Redesigning an antibody Fv against NusA

The target was the probable transcription termination protein NusA from Halococcus morrhuae.

Target sequence: MRVTLSDTALRHIALFEDVTGASAVDCLVDDDRVCFLVATGEMSDAIGPDGTTVEQVEERLDKRVSLVENADTAELFVANALAPAVVHNVTISENASTVAYAEVDRADTGVAIGRDGETIETARRLAERQFDIDDIELA

Starting heavy and light chains, each numbered sequentially: VH: EVQLVQSGAEVKKPGSSVKVSCKASGGTFSRYAIGWVRQAPGQGLEWMGGIIPIWGRADYAQKFQGRVTITADESTTTAYMELSGLTSDDTAVYYCARDYYGSGFDYWGQGTTVTVSS VL: EIVLTQSPDFQSVTPKEKVTITCRASQRIGSYLHWYQQKPDQPPKLLIKYASQSISGVPSRFSGSGSGTDFTLTINGLEAEDAGTYYCHQSYSLPWTFGPGTKVDIK

Predicted structure:
């Protein structure tokens, strides 16, 4: 395990895995939403036909659910965390702090930020937890 | 086929301790929690605590905090529950049961009767 | 601590009839609610998990519904072997708790 999971996160992961058949490797739990970091290659199982499987998870948790696909490299991870925004490139800078610079398609900057910044903030939290990345900046 | 086999019945004096074992077989041990649930004669079910073997962390109901210790041994696929400071109120059947992160107790041990009397 | 209540405490039911047991949580628990059957001198047996999910090997006459605070276990067509005590159990928040039980007898 790469990260420490709270008791609540572990219970949410178990429910997610039971409902979807997909594996989750991390879980961010907030008052009104939950984000699962889904094992590589398992997003289709987690989402289900027309999103019906992830909707079942939402119903059971009584919270909004978002999904991010895991990746083995920091660059691909950051790109996945900003999906469905088109990311052309990710460059990691390691000076006084570690910052990922994501080159996002101009038309998708709003998608990468997400409503009320939820997408970019979620991406930052996961990148810090999984890769010790201090920040993500859109370029 | 998952199976949980518990140690045998015990008669204990007040103030002593009891340690009940729960041997798991036929499935994955490390990532499944072993929970301990007791039932006094004629009463309902009471959760005491549990442990997830791979994490090594036990959680306890507040009522038992300080009196109960739950451990697991991955090499023998056995969980243990030790309850100290026994009183007659601890007379009950003690069950171990398997759980996957709060998905419900899908397999139960046969139960261990603990009788506390002078 | 989350308190679960069950209704009724006891019911005596004619074979082939429908049995309805309710469980109410003192706070919202999503679908983290499970149902067990216990026969005398036996350990409990899981019937329904996550409020409504079926368990392999459990007869289809057992079903569950509900979410949030109000949950129902239904036995659609009671059989003699279904006599026993039924418990709900929440796994939303520690400490985990059980309802007080509903005893079902055959009339």
């Amino acid at each position: 395990m790469r990260v420490t999971l709270s008791d609540t996160a572990l219970r949410h992961i178990a429910l997610f895995e039971d409902v979807t058949g997909a594996s989750a490797v991390d879980c961010l739990v907030d008052d009104d939403r939950v984000c699962f970091l889904v094992a590589t290659g398992e997003m289709s199982d987690a989402i289900g036909p027309d999103g019906t499987t992830v909707e079942q998870v939402e119903e059971r948790l009584d919270k909004r659910v978002s999904l991010v696909e895991n990746a083995d490299t920091a660059e691909l991870f950051v790109a996945n965390a900003l999906a469905p925004a088109v990311v052309h490139n990710v460059t990691i800078s390691e000076n006084a702090s570690t910052v990922a610079y994501a080159e996002v398609d101009r038309a998708d900057t709003g998608v990468a930020i997400g409503r009320d910044g939820e997408t970019i903030e979620t991406a930052r939290r996961l990148a810090e937890r999984q890769f010790d990345i201090d920040d993500i900046e859109l370029a | 086929e998952v199976q949980l086999v518990q140690s045998g019945a015990e008669v204990k004096k007040p103030g002593s301790s009891v340690k009940v074992s729960c041997k798991a077989s036929g499935g994955t041990f490390s990532r499944y929690a072993i929970g301990w649930v007791r039932q006094a004669p004629g009463q309902g079910l009471e959760w005491m605590g549990g442990i997830i073997p791979i994490w090594g962390r036990a959680d306890y109901a507040q009522k038992f905090q300080g009196r109960v210790t739950i451990t697991a041994d991955e090499s023998t696929t056995t969980a243990y529950m030790e309850l100290s400071g026994l009183t007659s109120d601890d007379t009950a059947v003690y069950y171990c049961a398997r759980d996957y992160y709060g998905s419900g107790f899908d397999y139960w041990g046969q139960g261990t009767t603990v009788t506390v009397s002078s | 601590e989350i308190v679960l209540t069950q209704s009724p405490d006891f019911q005596s039911v004619t074979p082939k009839e429908k049995v309805t047991i309710t469980c109410r949580a003192s706070q919202r628990i999503g679908s983290y609610l499970h149902w067990y059957q216990q026969k005398p001198d036996q350990p409990p047996k899981l019937l329904i998990k996550y409020a409504s999910q079926s368990i392999s090997g459990v007869p289809s006459r057992f079903s569950g519904s509900g979410s949030g605070t109000d949950f129902t276990l239904t036995i659609n067509g009671l059989e003699a072997e279904d006599a026993g005590t039924y418990y709900c159990h929440q796994s939303y928040s520690l400490p985990w708790t059980f309802g007080p039980g509903t005893k079902v007898d055959i009339k």

None of these binders was made or tested, and all structures and binding effects are computed predictions.

The first trial paired heavy p.Arg31Phe with light p.Ser91Gln. With these replacements, predicted association with the target seemed to stay just as poor. Heavy CDR1 traded a positive charge for an aromatic ring and light CDR3 gained a longer polar side chain, but neither design could be placed reliably on NusA. The starting design was kept.

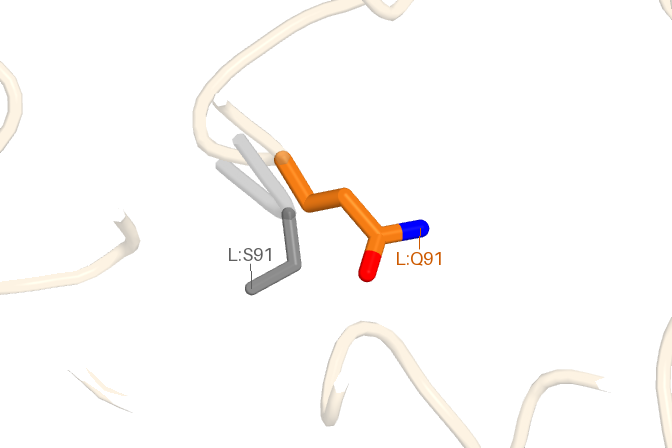
Light p.Ser91Gln, with no target residue near enough to draw; close-ups show the old side chain in gray, the new one in orange and target residues in blue. These views use one predicted model apiece and draw its polar contacts as dashes; the text goes by what most predictions agree on, which may be fewer bonds.

Heavy p.Trp55Leu with heavy p.Tyr100Arg appeared to have no effect on predicted binding. Aromatic residues in heavy CDR2 and CDR3 gave way to an aliphatic and a charged one. There was still no credible complex to interpret, and both replacements were dropped.

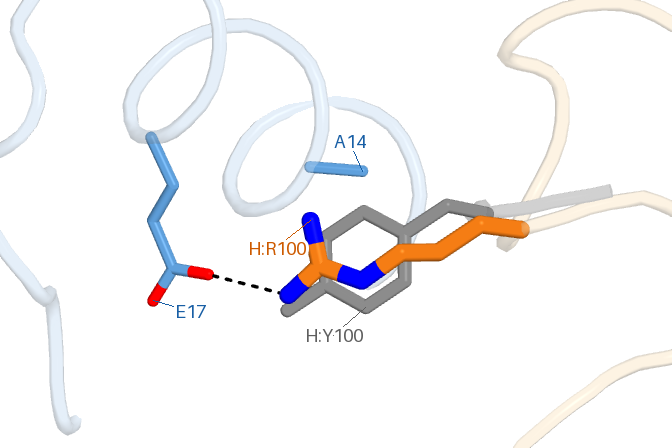
Heavy p.Tyr100Arg, with target Ala14 and Glu17.

Applied to the starting design, heavy p.Trp55Leu with light p.Leu94His was neutral for predicted binding. The smaller heavy CDR2 residue and more polar light CDR3 residue left the binder's position unresolved. Despite the tie, this variant was carried forward as the best design so far.

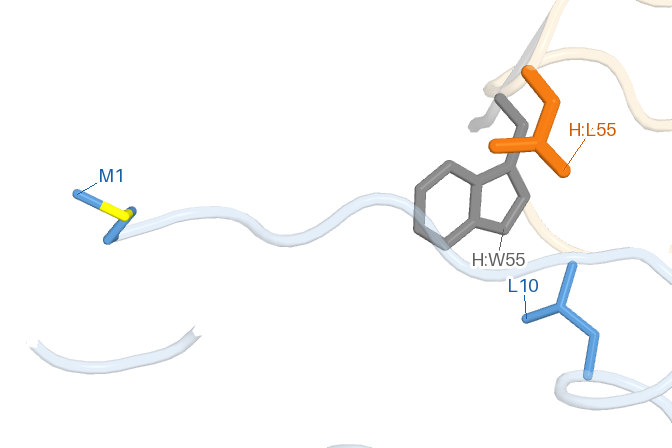
Heavy p.Trp55Leu, with target Met1 and Leu10.

In silico, light p.Ser31Lys with the reversion light p.His94Leu was not expected to alter affinity. Adding a positive charge to light CDR1 while restoring the leucine produced no dependable interface, and the pair was set aside.

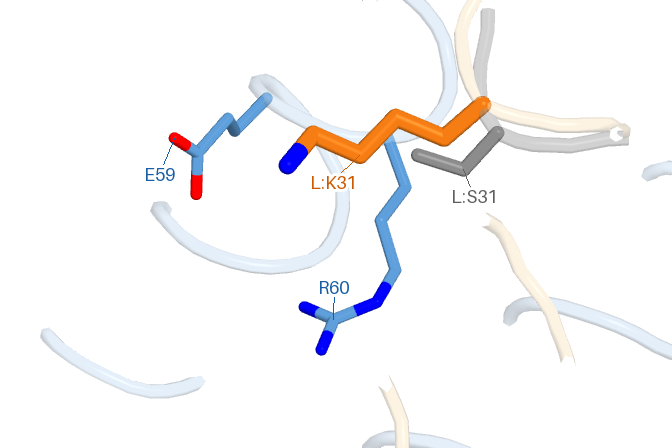
Light p.Ser31Lys, with target Glu59 and Arg60.

By the model's reckoning, the variant with heavy p.Ser103Lys and light p.His94Leu was as poor a binder as the best design so far. This time the lysine sat in heavy CDR3, but the placement remained uncertain and neither replacement was retained.

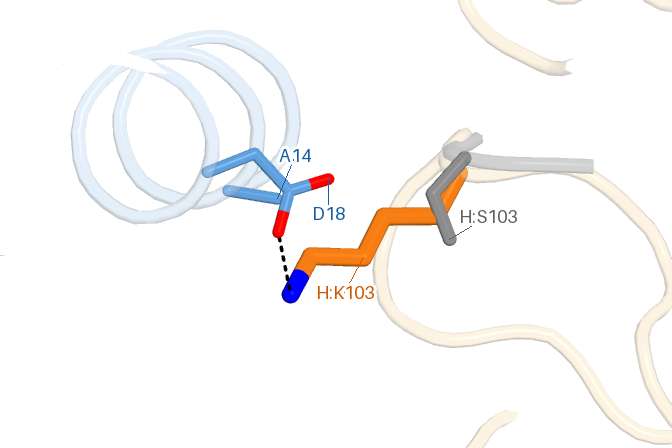
Heavy p.Ser103Lys, with target Ala14 and Asp18.

After heavy p.Gly50Tyr, light p.Ser52Asp and light p.Trp96Tyr, predicted binding improved greatly, and a well-defined complex emerged. Heavy Tyr50, in CDR2, hydrogen bonded to target Asp7, where glycine had offered no side chain. Light Asp52, in CDR2, formed a salt bridge with target Arg60, and light Tyr96, in CDR3, lay against target Arg11. Giving these charged helical residues suitable partners plausibly fixed the binder's orientation, although no single replacement could be credited. All three were carried forward.

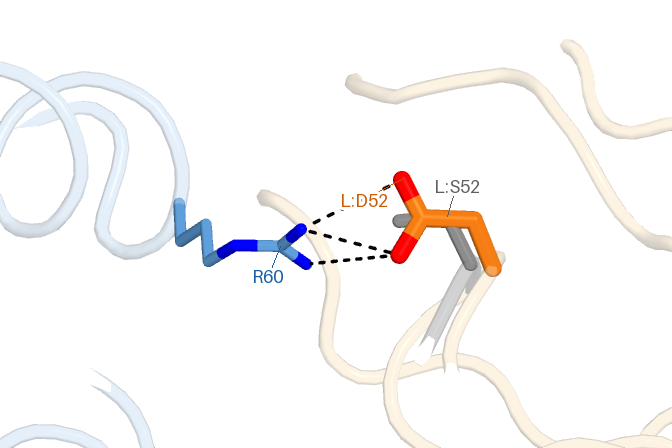
Light p.Ser52Asp, with target Arg60.

With light p.Ser91Gln, now tried alone, predicted association seemed to deteriorate sharply. Light Ser91 had made a backbone hydrogen bond to target Arg11, whereas the variant had no reliable placement. A backbone bond does not itself require serine, so the larger glutamine may have crowded or reshaped the loop. Serine stayed.

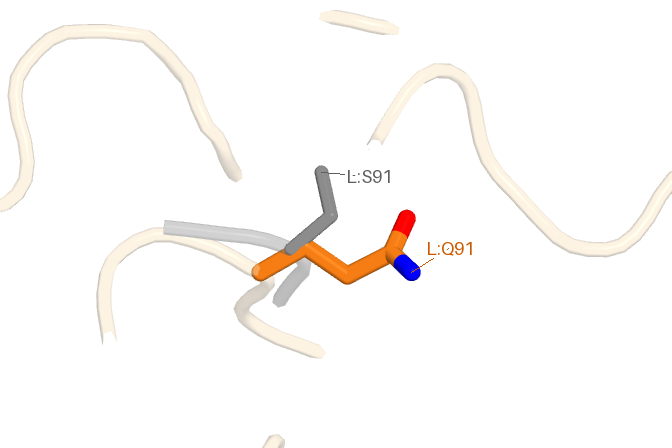
Light p.Ser91Gln, with no target residue within drawing range.

Heavy p.Tyr50Arg, light p.Ser93Asp and light p.His94Leu together appeared to impair predicted binding severely. Beforehand, heavy Tyr50 had hydrogen bonded to target Asp7, light Ser93 had grazed target Arg11, and light His94 had rested against Asp7 while hydrogen bonding to Arg11. Afterward, no convincing complex remained. Disturbing the partners of this charged patch was a likely cause, but the three effects could not be separated. The set was rejected.

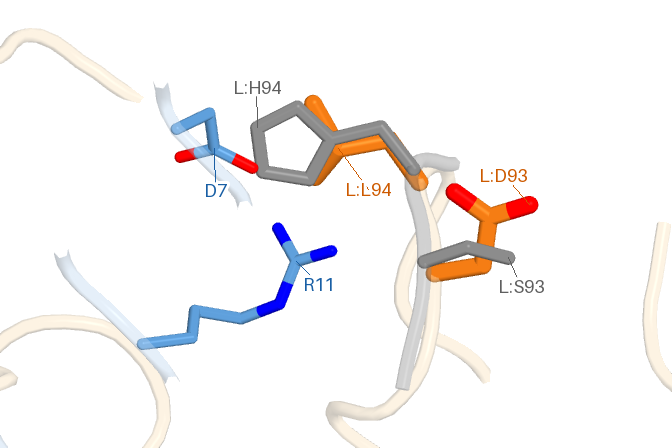
Light p.His94Leu and light p.Ser93Asp, with target Asp7 and Arg11.

Applied to the best design so far, heavy p.Asp59Arg with light p.Ser93Glu favored predicted binding. Heavy Asp59, in CDR2, had held a negative charge close to target Asp7, whereas arginine packed against that residue and formed a salt bridge with it. Light Glu93, like the serine before it, only brushed target Arg11. Turning repulsion into attraction was a reasonable explanation, though the trial did not isolate it. Both replacements were kept.

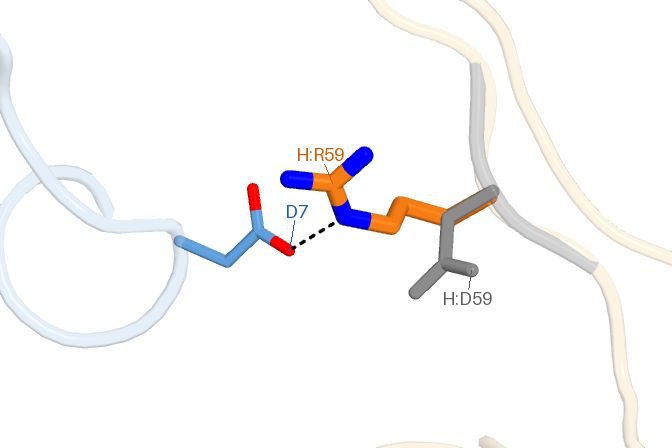
Heavy p.Asp59Arg, with target Asp7.

In silico, light p.Glu93Asp left expected affinity about the same. The shorter acid turned a glancing contact with target Arg11 into a salt bridge, and heavy Tyr100 gained a hydrogen bond to target Glu17. However, heavy Tyr50 lost its bond to target Asp7, so gains and losses may have canceled. Glutamate was retained.

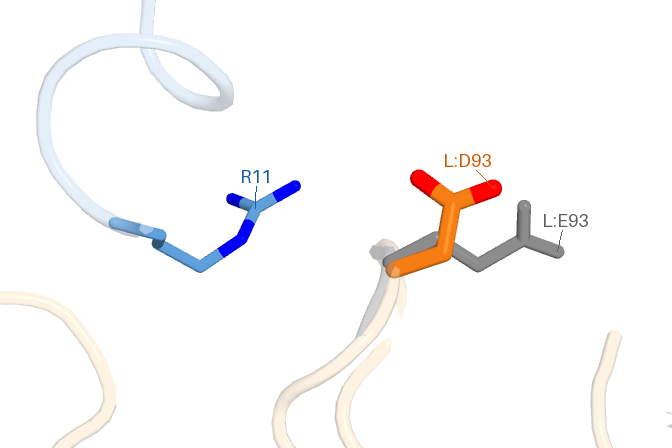
Light p.Glu93Asp, with target Arg11.

By the model's reckoning, combining heavy p.Arg59Asp, light p.Glu93Asp and light p.His94Thr gave about as good a binder as the best design so far. Heavy position 59 again set a like charge beside target Asp7. Light Thr94 barely reached target Arg11, giving up histidine's hydrogen bond there and its packing against Asp7. The salt bridge from light Asp93 to Arg11 may have compensated, but the contacts did not fully explain the tolerance. The set was not adopted.

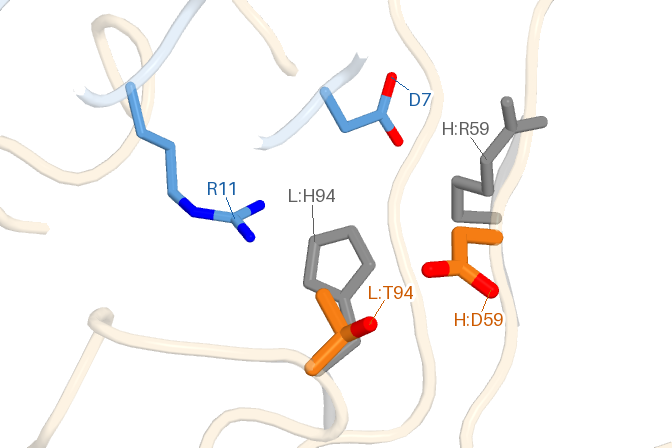
Light p.His94Thr and heavy p.Arg59Asp, with target Asp7 and Arg11.

Predicted binding after light p.Tyr32Trp deteriorated greatly. This CDR1 tyrosine had nestled among target Arg11, His12, Leu15 and Leu61, hydrogen bonding to His12 and the backbone of Arg11. Tryptophan still packed against His12 and the leucines, but lost the hydrogen bonds and the Arg11 packing. Heavy Arg59 also stopped packing against target Asp7. The site apparently needed tyrosine's size and hydroxyl, which a bulkier ring could not reproduce, and tyrosine stayed.

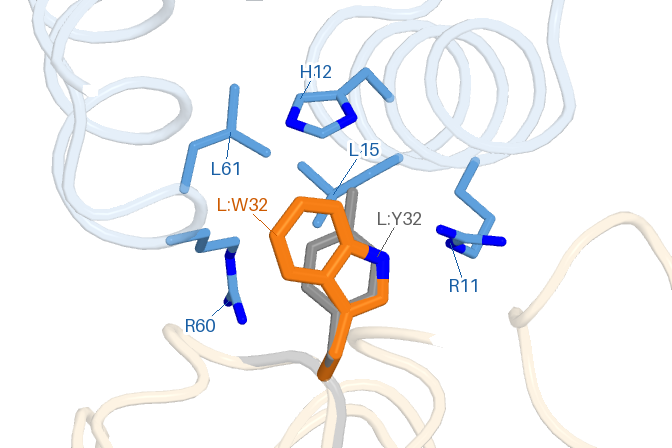
Light p.Tyr32Trp, with target Arg11, His12, Leu15, Arg60 and Leu61.

With heavy p.Gly27Tyr and light p.His89Gln, predicted association seemed to hold. Neither position, in heavy CDR1 and light CDR3 respectively, touched the target consistently before or after. Elsewhere, heavy Tyr101 gained packing against target Ala14, and light Arg28 against target Asp62, without evident benefit. The pair was dropped.

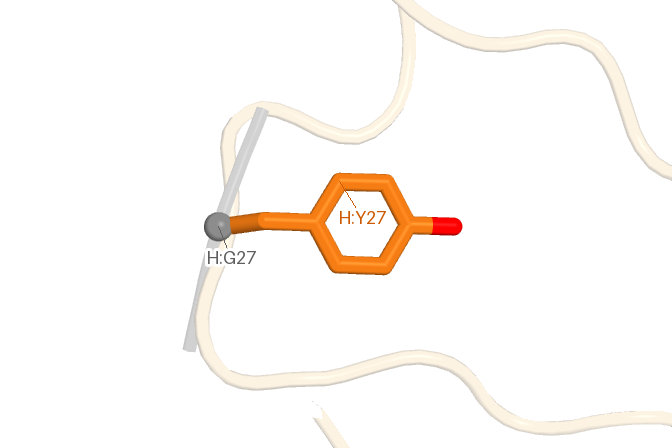
Heavy p.Gly27Tyr, with no target residue close enough to show.

Light p.His94Leu alone appeared to have essentially no effect on predicted binding. Leucine preserved the packing against target Asp7 but could not hydrogen bond to target Arg11, while light Arg28 gained packing against target Asp62. Histidine was kept, though its bond seemed dispensable. Since light Asp93 had also been tolerated, heavy p.Tyr50Arg became the main suspect in the earlier loss involving all three.

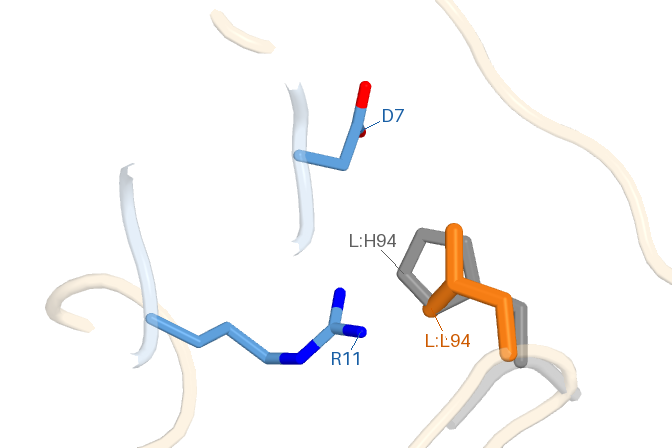
Light p.His94Leu, with target Asp7 and Arg11.

Applied to the best design so far, heavy p.Gly27Tyr, heavy p.Ala33Asn and light p.His94Thr slightly favored predicted binding. Neither heavy CDR1 position made lasting target contact before or after, and threonine exchanged histidine's contacts with target Asp7 and Arg11 for a faint touch on Arg11. Heavy Tyr50, however, gained a hydrogen bond to Arg11, suggesting an indirect benefit that could not be assigned to one replacement. All three were carried forward.

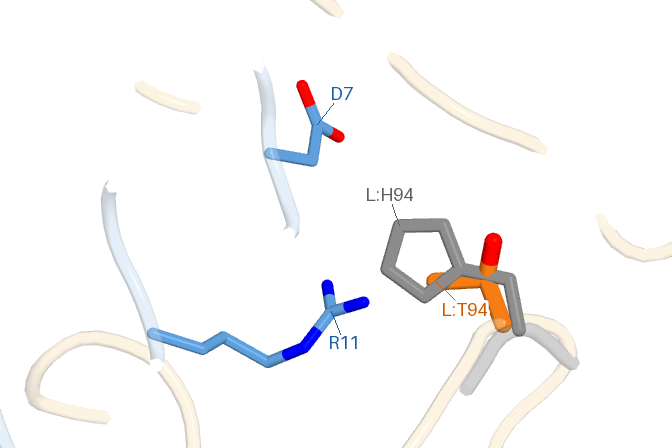
Light p.His94Thr, with target Asp7 and Arg11.

In silico, heavy p.Ala58Thr, heavy p.Asp99Glu and light p.His89Gln were not expected to shift affinity appreciably. These positions lay in heavy CDR2, heavy CDR3 and light CDR3, yet neither old nor new residues engaged the target steadily, which probably explained the indifference. None was kept.

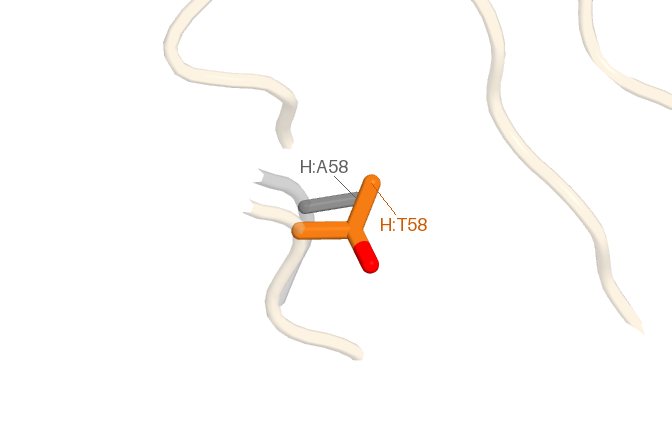
Heavy p.Ala58Thr, with no target residue near enough to appear.

By the model's reckoning, the variant with light p.Ser31Gln, p.Tyr32Trp and p.Tyr96Gln was a far weaker binder than the best design so far. Light Ser31 had packed against target Arg60, their backbones sharing a hydrogen bond. Light Tyr32 had held its site around target His12, and light Tyr96 had leaned on target Arg11. The variant could no longer be positioned reliably and was rejected. The tryptophan, already damaging alone, might have sufficed, so the effect of the glutamines remained unknown.

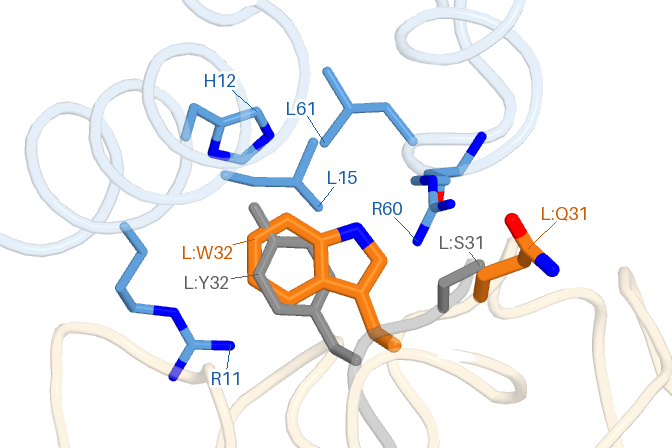
Light p.Tyr32Trp and light p.Ser31Gln, with target Arg11, His12, Leu15, Arg60 and Leu61.

After heavy p.Ile52Gly and light p.Glu93Tyr, predicted binding deteriorated steeply. Heavy Ile52 had only skimmed target Asp7 and Leu10, as light Glu93 had target Arg11, yet the variant lacked a trustworthy complex. Such marginal contacts did not explain the loss. Glycine may have loosened heavy CDR2, or the bulky tyrosine may have fitted light CDR3 poorly. Both were discarded.

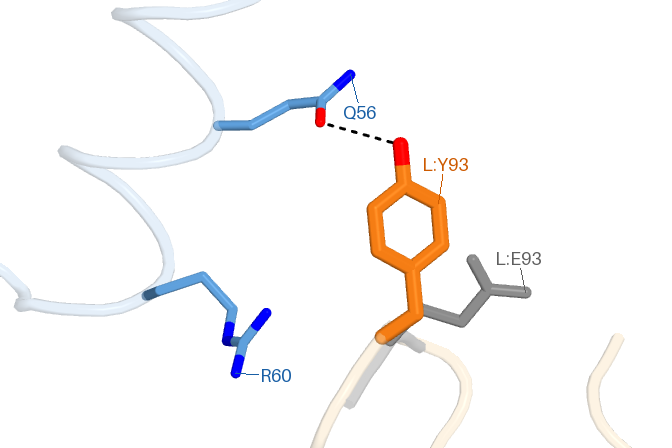
Light p.Glu93Tyr, with the old binder overlaid on the new pose and target Gln56 and Arg60 shown.

With heavy p.Asn33Thr and light p.His89Gln, predicted association seemed largely unchanged. Neither position had persistent target contact in either form. Heavy Tyr50 lost its hydrogen bond to target Arg11, which suggested that this bond contributed little. The pair was not adopted.

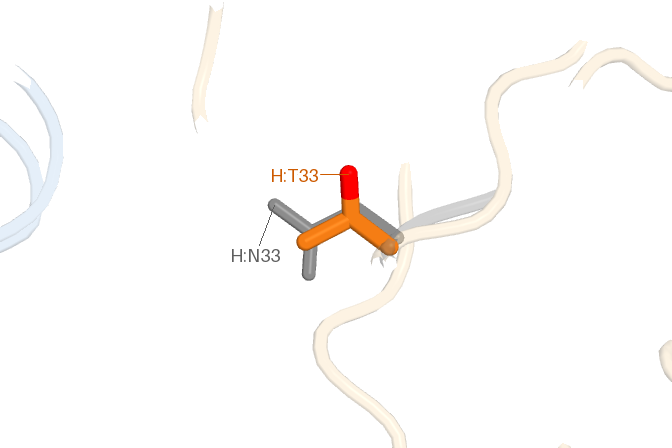
Heavy p.Asn33Thr, with no target residue close enough to draw.

The best design overall came from the fifteenth trial and was predicted to bind far better than the start, through a confidently modelled interface. It carried heavy p.Gly27Tyr, p.Ala33Asn, p.Gly50Tyr, p.Trp55Leu and p.Asp59Arg, with light p.Ser52Asp, p.Ser93Glu, p.Leu94Thr and p.Trp96Tyr.

Final sequences: VH: EVQLVQSGAEVKKPGSSVKVSCKASGYTFSRYNIGWVRQAPGQGLEWMGYIIPILGRARYAQKFQGRVTITADESTTTAYMELSGLTSDDTAVYYCARDYYGSGFDYWGQGTTVTVSS VL: EIVLTQSPDFQSVTPKEKVTITCRASQRIGSYLHWYQQKPDQPPKLLIKYADQSISGVPSRFSGSGSGTDFTLTINGLEAEDAGTYYCHQSYETPYTFGPGTKVDIK

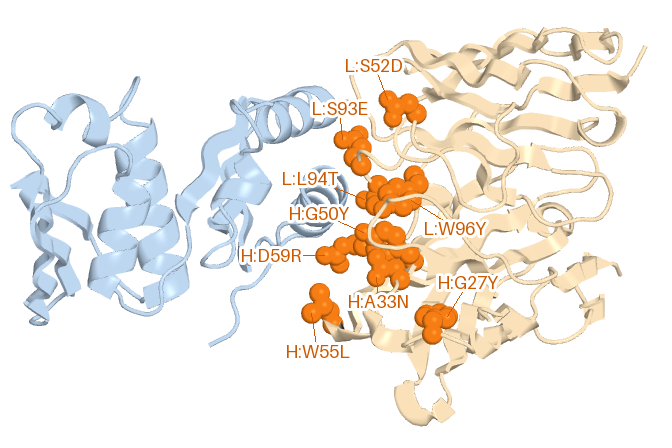
The final complex, with the target in pale blue, the binder in pale orange and side chains that differ from the start as orange spheres.

The predictions favored a binder that combined tyrosine packing on NusA's helices with complementary charges. The clearest preferences were tyrosine at light 32, among target Arg11, His12, Leu15 and Leu61, and a small serine at light 91. Light Ser91 and Tyr92 held Arg11 through backbone hydrogen bonds, with light Tyr96 packed against it. Heavy Tyr100 and Tyr101 covered target Ala14 and Leu10 respectively, and light Tyr50 covered target Leu15 and Asp18.

In the favored design, the target's acids met donors and positive charges: heavy Tyr50, Arg57 and Arg59 at Asp7, and light Lys49 and Gln53 at Asp18, with light Arg28 at Asp62. Target Arg60 met an acid, light Asp52, along with the backbone of light Ser31. Most of these residues were never varied alone, and heavy Arg59 was replaceable in one combination. Light 93 accepted either acid, and light 94 accepted histidine, leucine or threonine.

The predictions argued against tryptophan at light 32 and glutamine at light 91. Less certainly, because they came with other replacements, they also disfavored arginine at heavy 50, glycine at heavy 52 and tyrosine at light 93.